The target was a RelE/ParE family toxin from a type II toxin-antitoxin system. Its binding site comprised a helical surface near the N-terminus and the adjoining strands, and the binder was a helical miniprotein of 91 residues. All structures and binding outcomes described here were predicted computationally, and none was measured.

Target sequence: MFNVITHPAALNELIELPDNLRGRMARLIERLEQEGNKMKMPHSRVIGGGLFELRVGDKNIARTLYAYATGNEIYLLHAFVKKTQKTPTKAIEIARMRLKEMK

Starting binder sequence: LLDLVRKIRGLRNRVAAAHENGKDYEDPARFLVFAVVKLGNMVIEDPARFKRKVRKKFRDVMSGKITAEEFLSARDEFLDELHRGAKKAEQ

Each mutant was compared with the parent sequence, meaning the best design up to that point.

The first mutant combined R14E in binder helix 1 with K51H in helix 3, and the predicted effect was positive. Arg14 had paired with target Asp19 while lying near the positively charged target Arg22; Glu14 reversed this, pairing with Arg22 near Asp19. His51 gave up a marginal contact with target Glu33, and binder Arg55 lost its salt bridge to that residue in this model. Relief of repulsion from Arg22 may have helped, but neither replacement was tested alone. Both were carried forward.

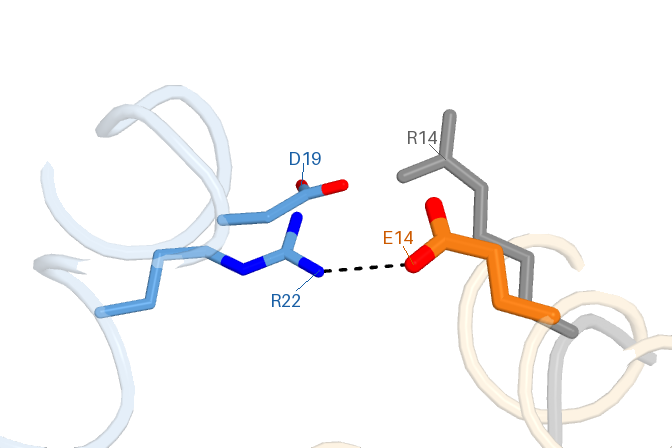
R14E with target Asp19 and Arg22; close-ups show the old side chain in gray, the new one in orange and target residues in blue. Throughout, dashed lines are the polar contacts of just the one model drawn; the discussion ignores those that don't recur across predictions.

With L4D and E14Q, both in helix 1, predicted binding was far weaker, and the binder could not be placed reliably. In the parent sequence, Leu4 lay against target Pro8, Leu11 and Asn12. A carboxylate probably suited this largely nonpolar patch poorly, while glutamine removed the charge that paired with target Arg22. The two effects could not be separated.

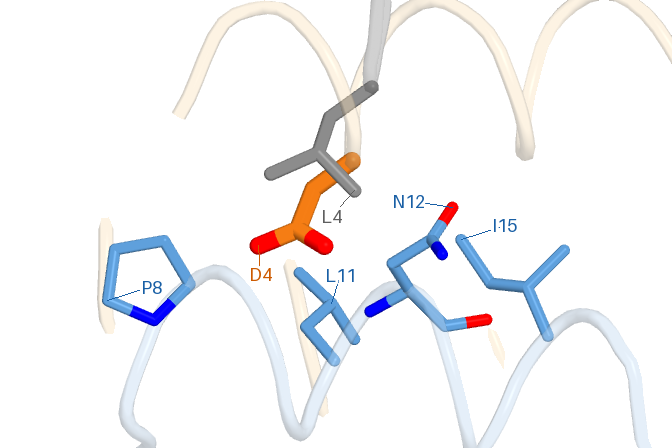
L4D, overlaid on the parent pose, with target Pro8, Leu11, Asn12 and Ile15.

F31R, in helix 2, was computed to be highly unfavorable. Phe31 had rested against target Ile15, Arg22 and Ala26. No dependable complex emerged, but arginine would presumably have brought charge into a hydrophobic contact and repelled Arg22.

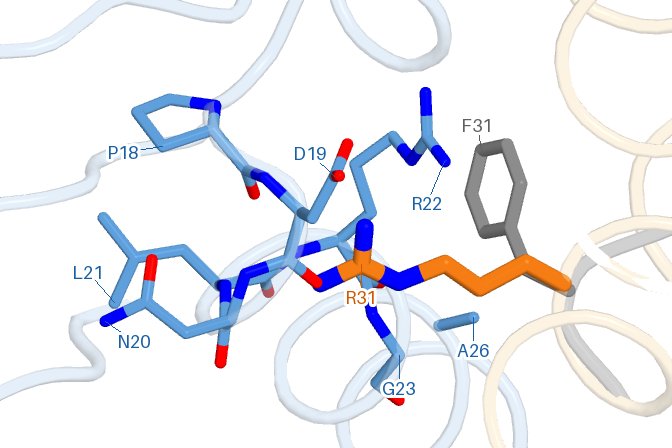
F31R, overlaid on the parent pose, with target Pro18 through Gly23 and Ala26.

Pairing L4N with F31Y had a strongly negative predicted effect and left the binding geometry uncertain. Both replacements added polar groups where the binder had presented hydrocarbon to the target helices. Burying an amide or hydroxyl without a hydrogen-bond partner is costly, so either could have been responsible.

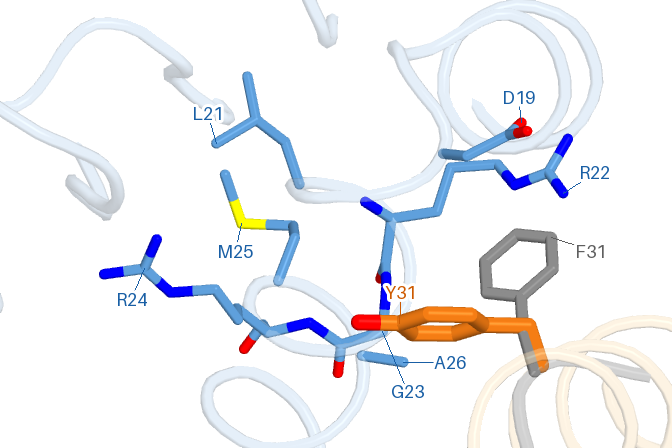
F31Y, overlaid on the parent pose, with nearby target residues including Arg22, Gly23 and Ala26.

The helix 2 replacement L39R made predicted binding much weaker, with no well-defined complex. Leu39 had only grazed target Leu11, so lost contact alone did not explain the result. A long, charged side chain may have been hard to accommodate beside that leucine, or may have disturbed the binder's own packing.

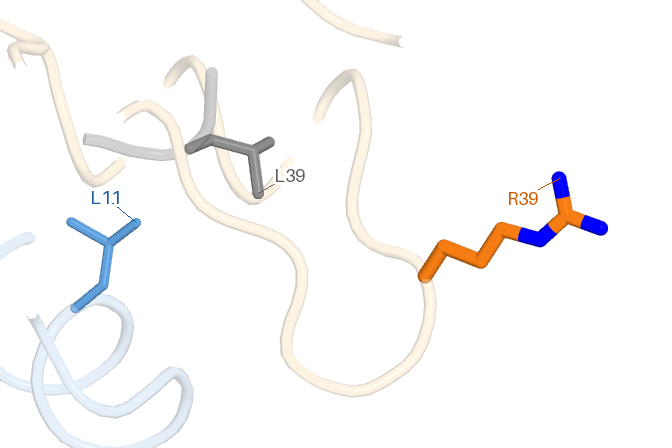
L39R, overlaid on the parent pose, with target Leu11.

L11M, in binder helix 1, was computed to be unfavorable. Methionine touched target Ile15 as leucine had, but contacts shifted elsewhere. Binder Leu1 and Leu4 left target Pro8, and binder Met42 left target Thr6. Gains that included a salt bridge from binder Arg30 to target Glu30 apparently did not compensate.

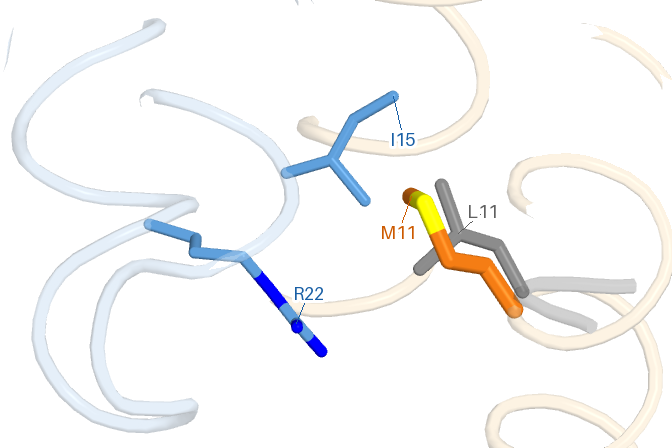
L11M with target Ile15 and Arg22.

For the mutant carrying L4V and F34V, predicted binding was far weaker. Val4 kept target Leu11 but no longer reached Pro8 or Asn12. In helix 2, Phe34 had spanned target Leu14, Ala26 and Ile29, whereas Val34 met only Ala26. Both positions remained hydrophobic, suggesting that reach mattered at one or both, although valine's low helix propensity may also have contributed.

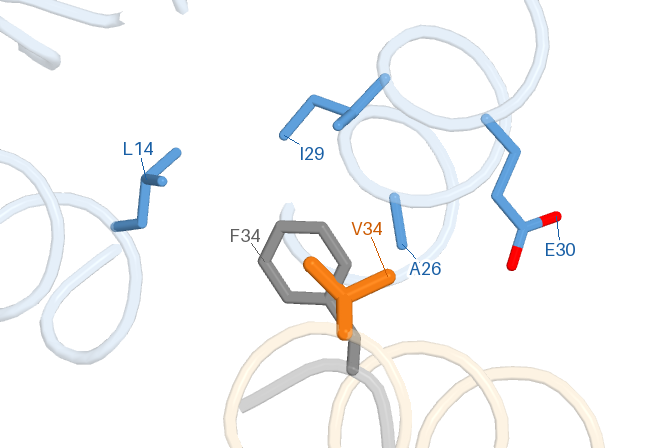
F34V with target Leu14, Ala26, Ile29 and Glu30.

K38Q, in helix 2, gave stronger predicted binding. Lys38 had contacted target Leu11 and formed a salt bridge with Glu33. Gln38 kept the Leu11 contact, lay against target Val4 and Thr6, and hydrogen-bonded to the backbone of both and to the Thr6 side chain. An amide can both donate and accept hydrogen bonds, which probably suited this strand well enough to outweigh the lost ion pair. The replacement joined the parent sequence.

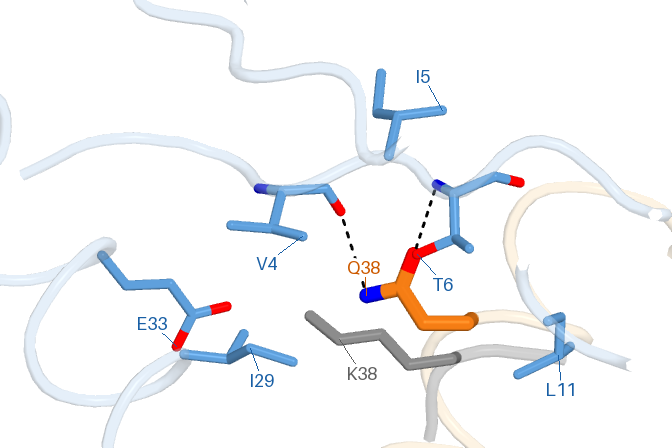
K38Q with target Val4, Ile5, Thr6, Leu11, Ile29 and Glu33.

R75M, in helix 4, was computed to be favorable and was also retained. Neither arginine nor methionine made lasting contact with the target, so the interface offered no explanation. An effect on the binder's own fold was possible.

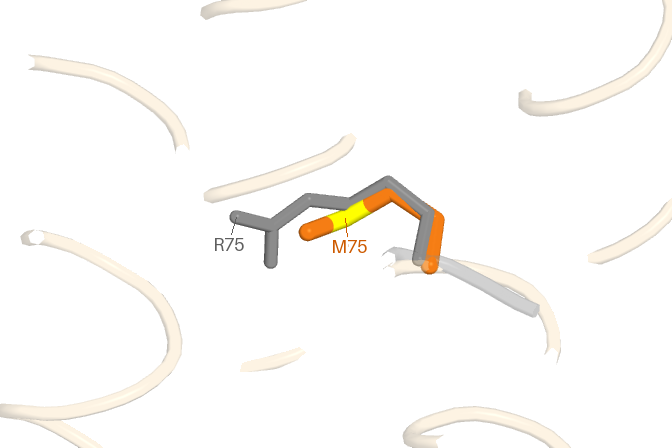
R75M, with no target residue close enough to be drawn.

R55K, in helix 3, left predicted binding essentially unchanged and was not adopted. Arg55 was again paired with target Glu33 in the parent model, and lysine preserved that salt bridge, suggesting that either positive side chain could serve.

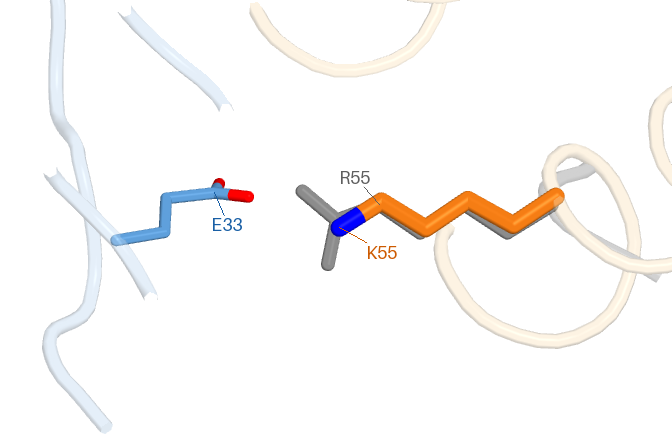
R55K with target Glu33.

The predicted effect of the neighboring replacement V54A was neutral. Neither side chain engaged the target consistently, and Val54 was kept.

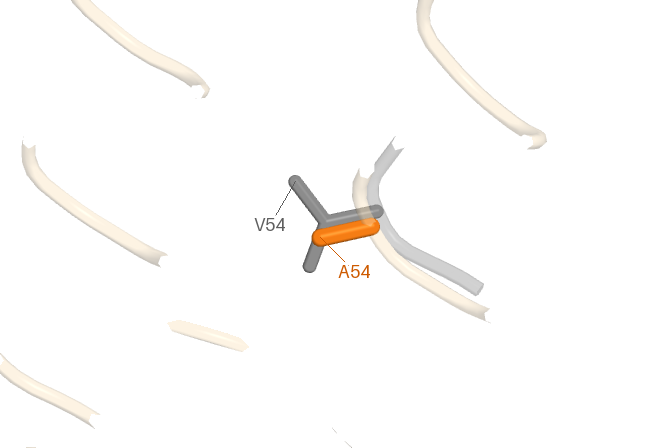
V54A, with no target residue within drawing range.

P47K, also in helix 3, made little computed difference and was set aside. Although it exchanged a rigid residue for a flexible, charged one, neither had a persistent partner on the target.

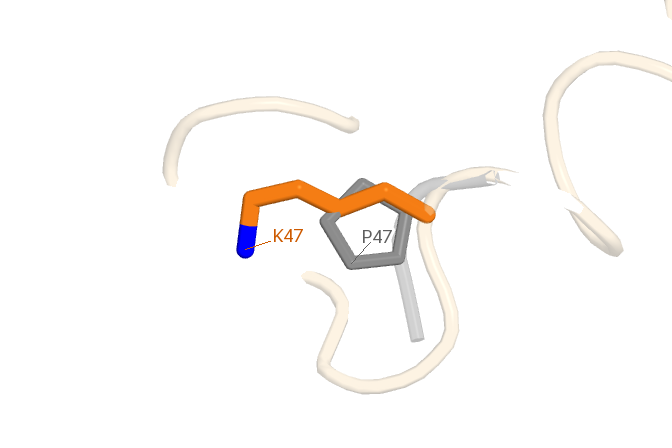
P47K, with no target residue near enough to show.

Together, F31P and F34L had a negative predicted effect. Phe31 in the parent sequence touched target Leu14, Ile15, Arg22 and Ala26; Pro31 lost the first two and added Gly23. Phe34 by now reached target Leu14, Ile29 and Leu76, whereas Leu34 met Ala26 and Ile29. Reduced hydrophobic coverage was a plausible cause, and proline may also have strained helix 2.

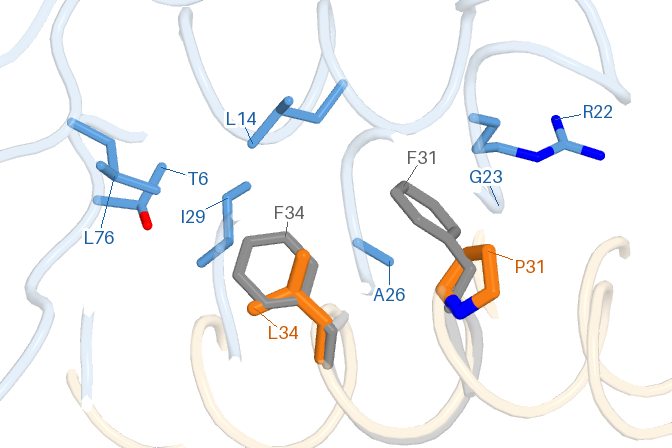
F31P and F34L with target residues including Leu14, Arg22, Ala26, Ile29 and Leu76.

Combining F31A with Q38Y was computed to be strongly unfavorable. Of the four target residues that Phe31 had touched, alanine retained only Arg22. Tyr38 lay against target Val4 and Ile29 but made none of glutamine's hydrogen bonds to the strand. The mutant thus lost both nonpolar and polar contacts, and the share of each in the outcome was unresolved.

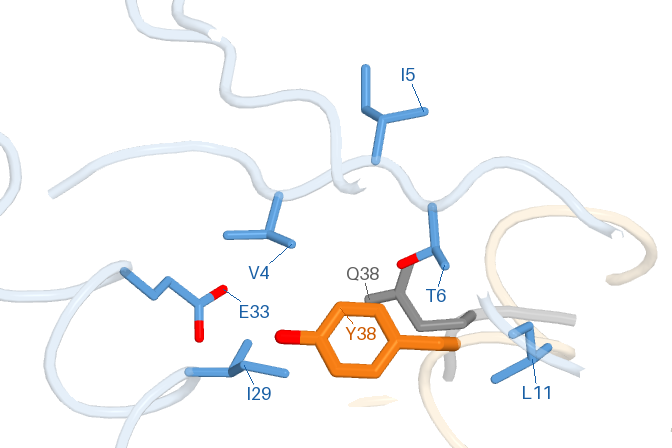
Q38Y with target Val4, Ile5, Thr6, Leu11, Ile29 and Glu33.

With F31L alone, predicted binding was weaker. Leucine stayed in contact with target Arg22 but lost Leu14, Ile15 and Ala26. Hydrophobic character therefore seemed insufficient here, and the broad phenyl ring probably bridged the target helices more fully.

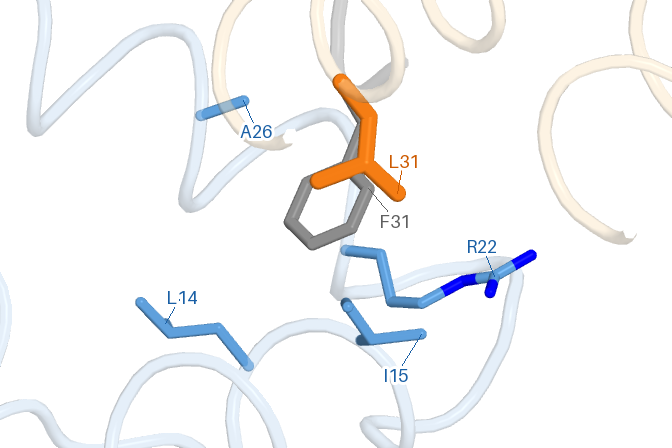
F31L with target Leu14, Ile15, Arg22 and Ala26.

The predicted effect of F34G was negative. Glycine made no stable contact where the ring had met target Leu14, Ile29 and Leu76, and the rest of the interface was preserved. This pointed to a contribution from the ring itself, although glycine may also have loosened the helix.

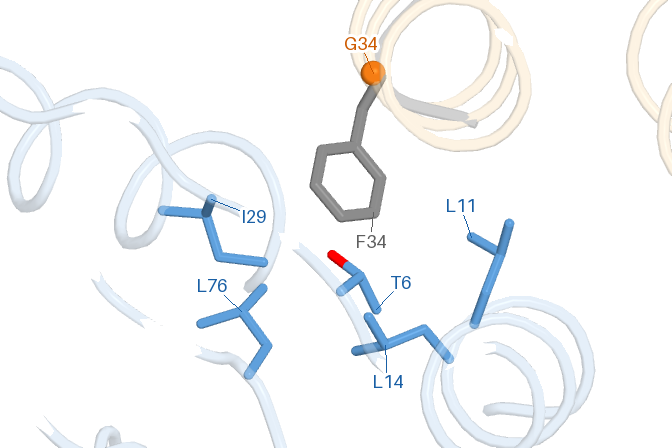
F34G with target Thr6, Leu11, Leu14, Ile29 and Leu76.

R52K, in helix 3, was computed to be neutral and was not kept. It conserved the charge at a position that formed no regular contact with the target in either model.

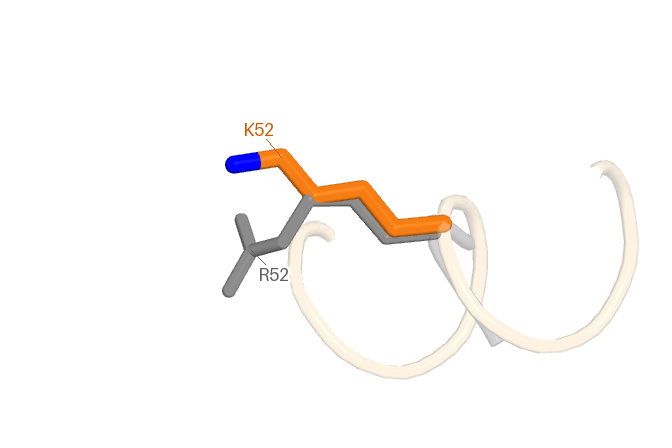
R52K, with no target residue close enough to appear.

Predicted binding was about the same with N13D, in helix 1. The added negative charge found no steady partner on the target, nor had the original amide, and the parent sequence retained Asn13.

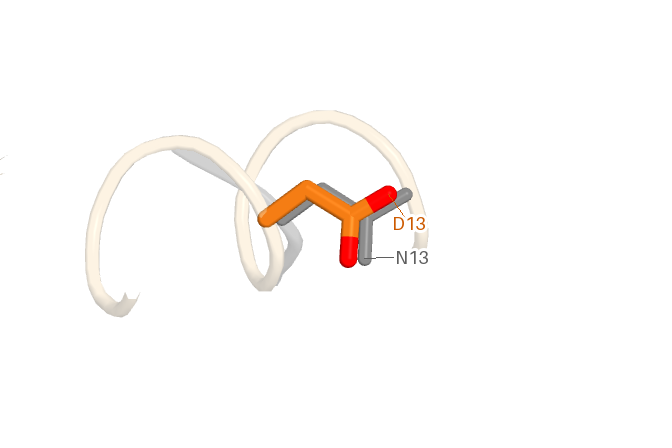
N13D, with no target residue within drawing range.

E14D had no appreciable predicted effect and was not carried forward. The shorter side chain only brushed target Arg22, losing the salt bridge but also the close approach to target Asp19, while binder Ile8 gained contact with target Ile15. These changes may have offset one another, or the salt bridge may have contributed little.

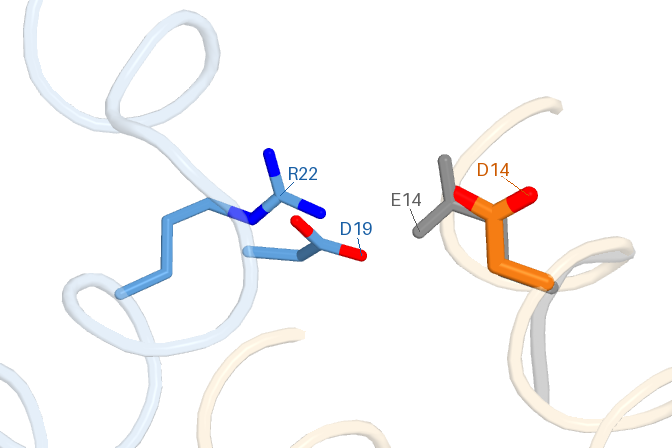
E14D with target Asp19 and Arg22.

The best design overall carried R14E, K38Q, K51H and R75M. Its interface was modelled with confidence, and its predicted binding was far stronger than that of the starting design.

Final binder sequence: LLDLVRKIRGLRNEVAAAHENGKDYEDPARFLVFAVVQLGNMVIEDPARFHRKVRKKFRDVMSGKITAEEFLSAMDEFLDELHRGAKKAEQ

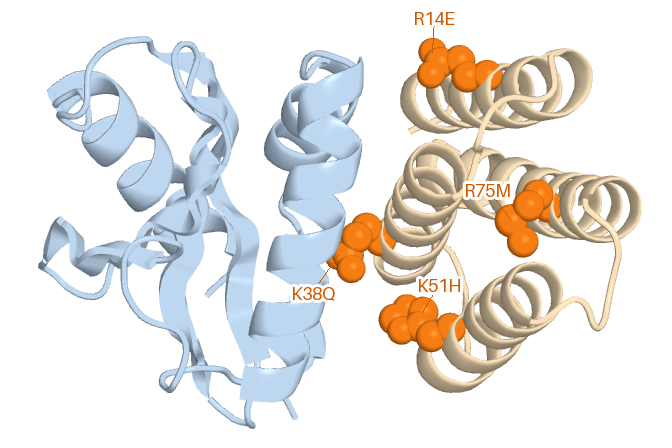
The final complex, with the target in pale blue, the binder in pale orange and side chains that differ from the start as orange spheres.

Taken together, the predictions favored a hydrophobic center built on phenylalanine at binder positions 31 and 34, the first covering target Leu14, Ile15, Arg22 and Ala26, and the second target Leu14, Ile29 and Leu76. Beside it, they favored glutamine at binder position 38, hydrogen-bonded to the target strand at Val4 and Thr6, and leucine at binder position 11, against target Ile15. Leucine also appeared preferable at binder position 4, although it was replaced only in double mutants.

At the rim, the best model paired binder Lys7, Asp27 and Arg30 with target Glu16, Arg27 and Glu30, respectively, though these positions were never varied. Either arginine or lysine served at binder position 55, opposite target Glu33, and either acidic residue at position 14, near target Arg22. Away from the interface, Met75 was favored for reasons the contacts did not reveal, and positions 13, 47, 52 and 54 tolerated the replacements tried. The predictions argued against smaller side chains at binder positions 31 and 34, arginine at 31 or 39 and methionine at 11, and, less certainly, against short or polar residues at 4 and tyrosine at 31 or 38.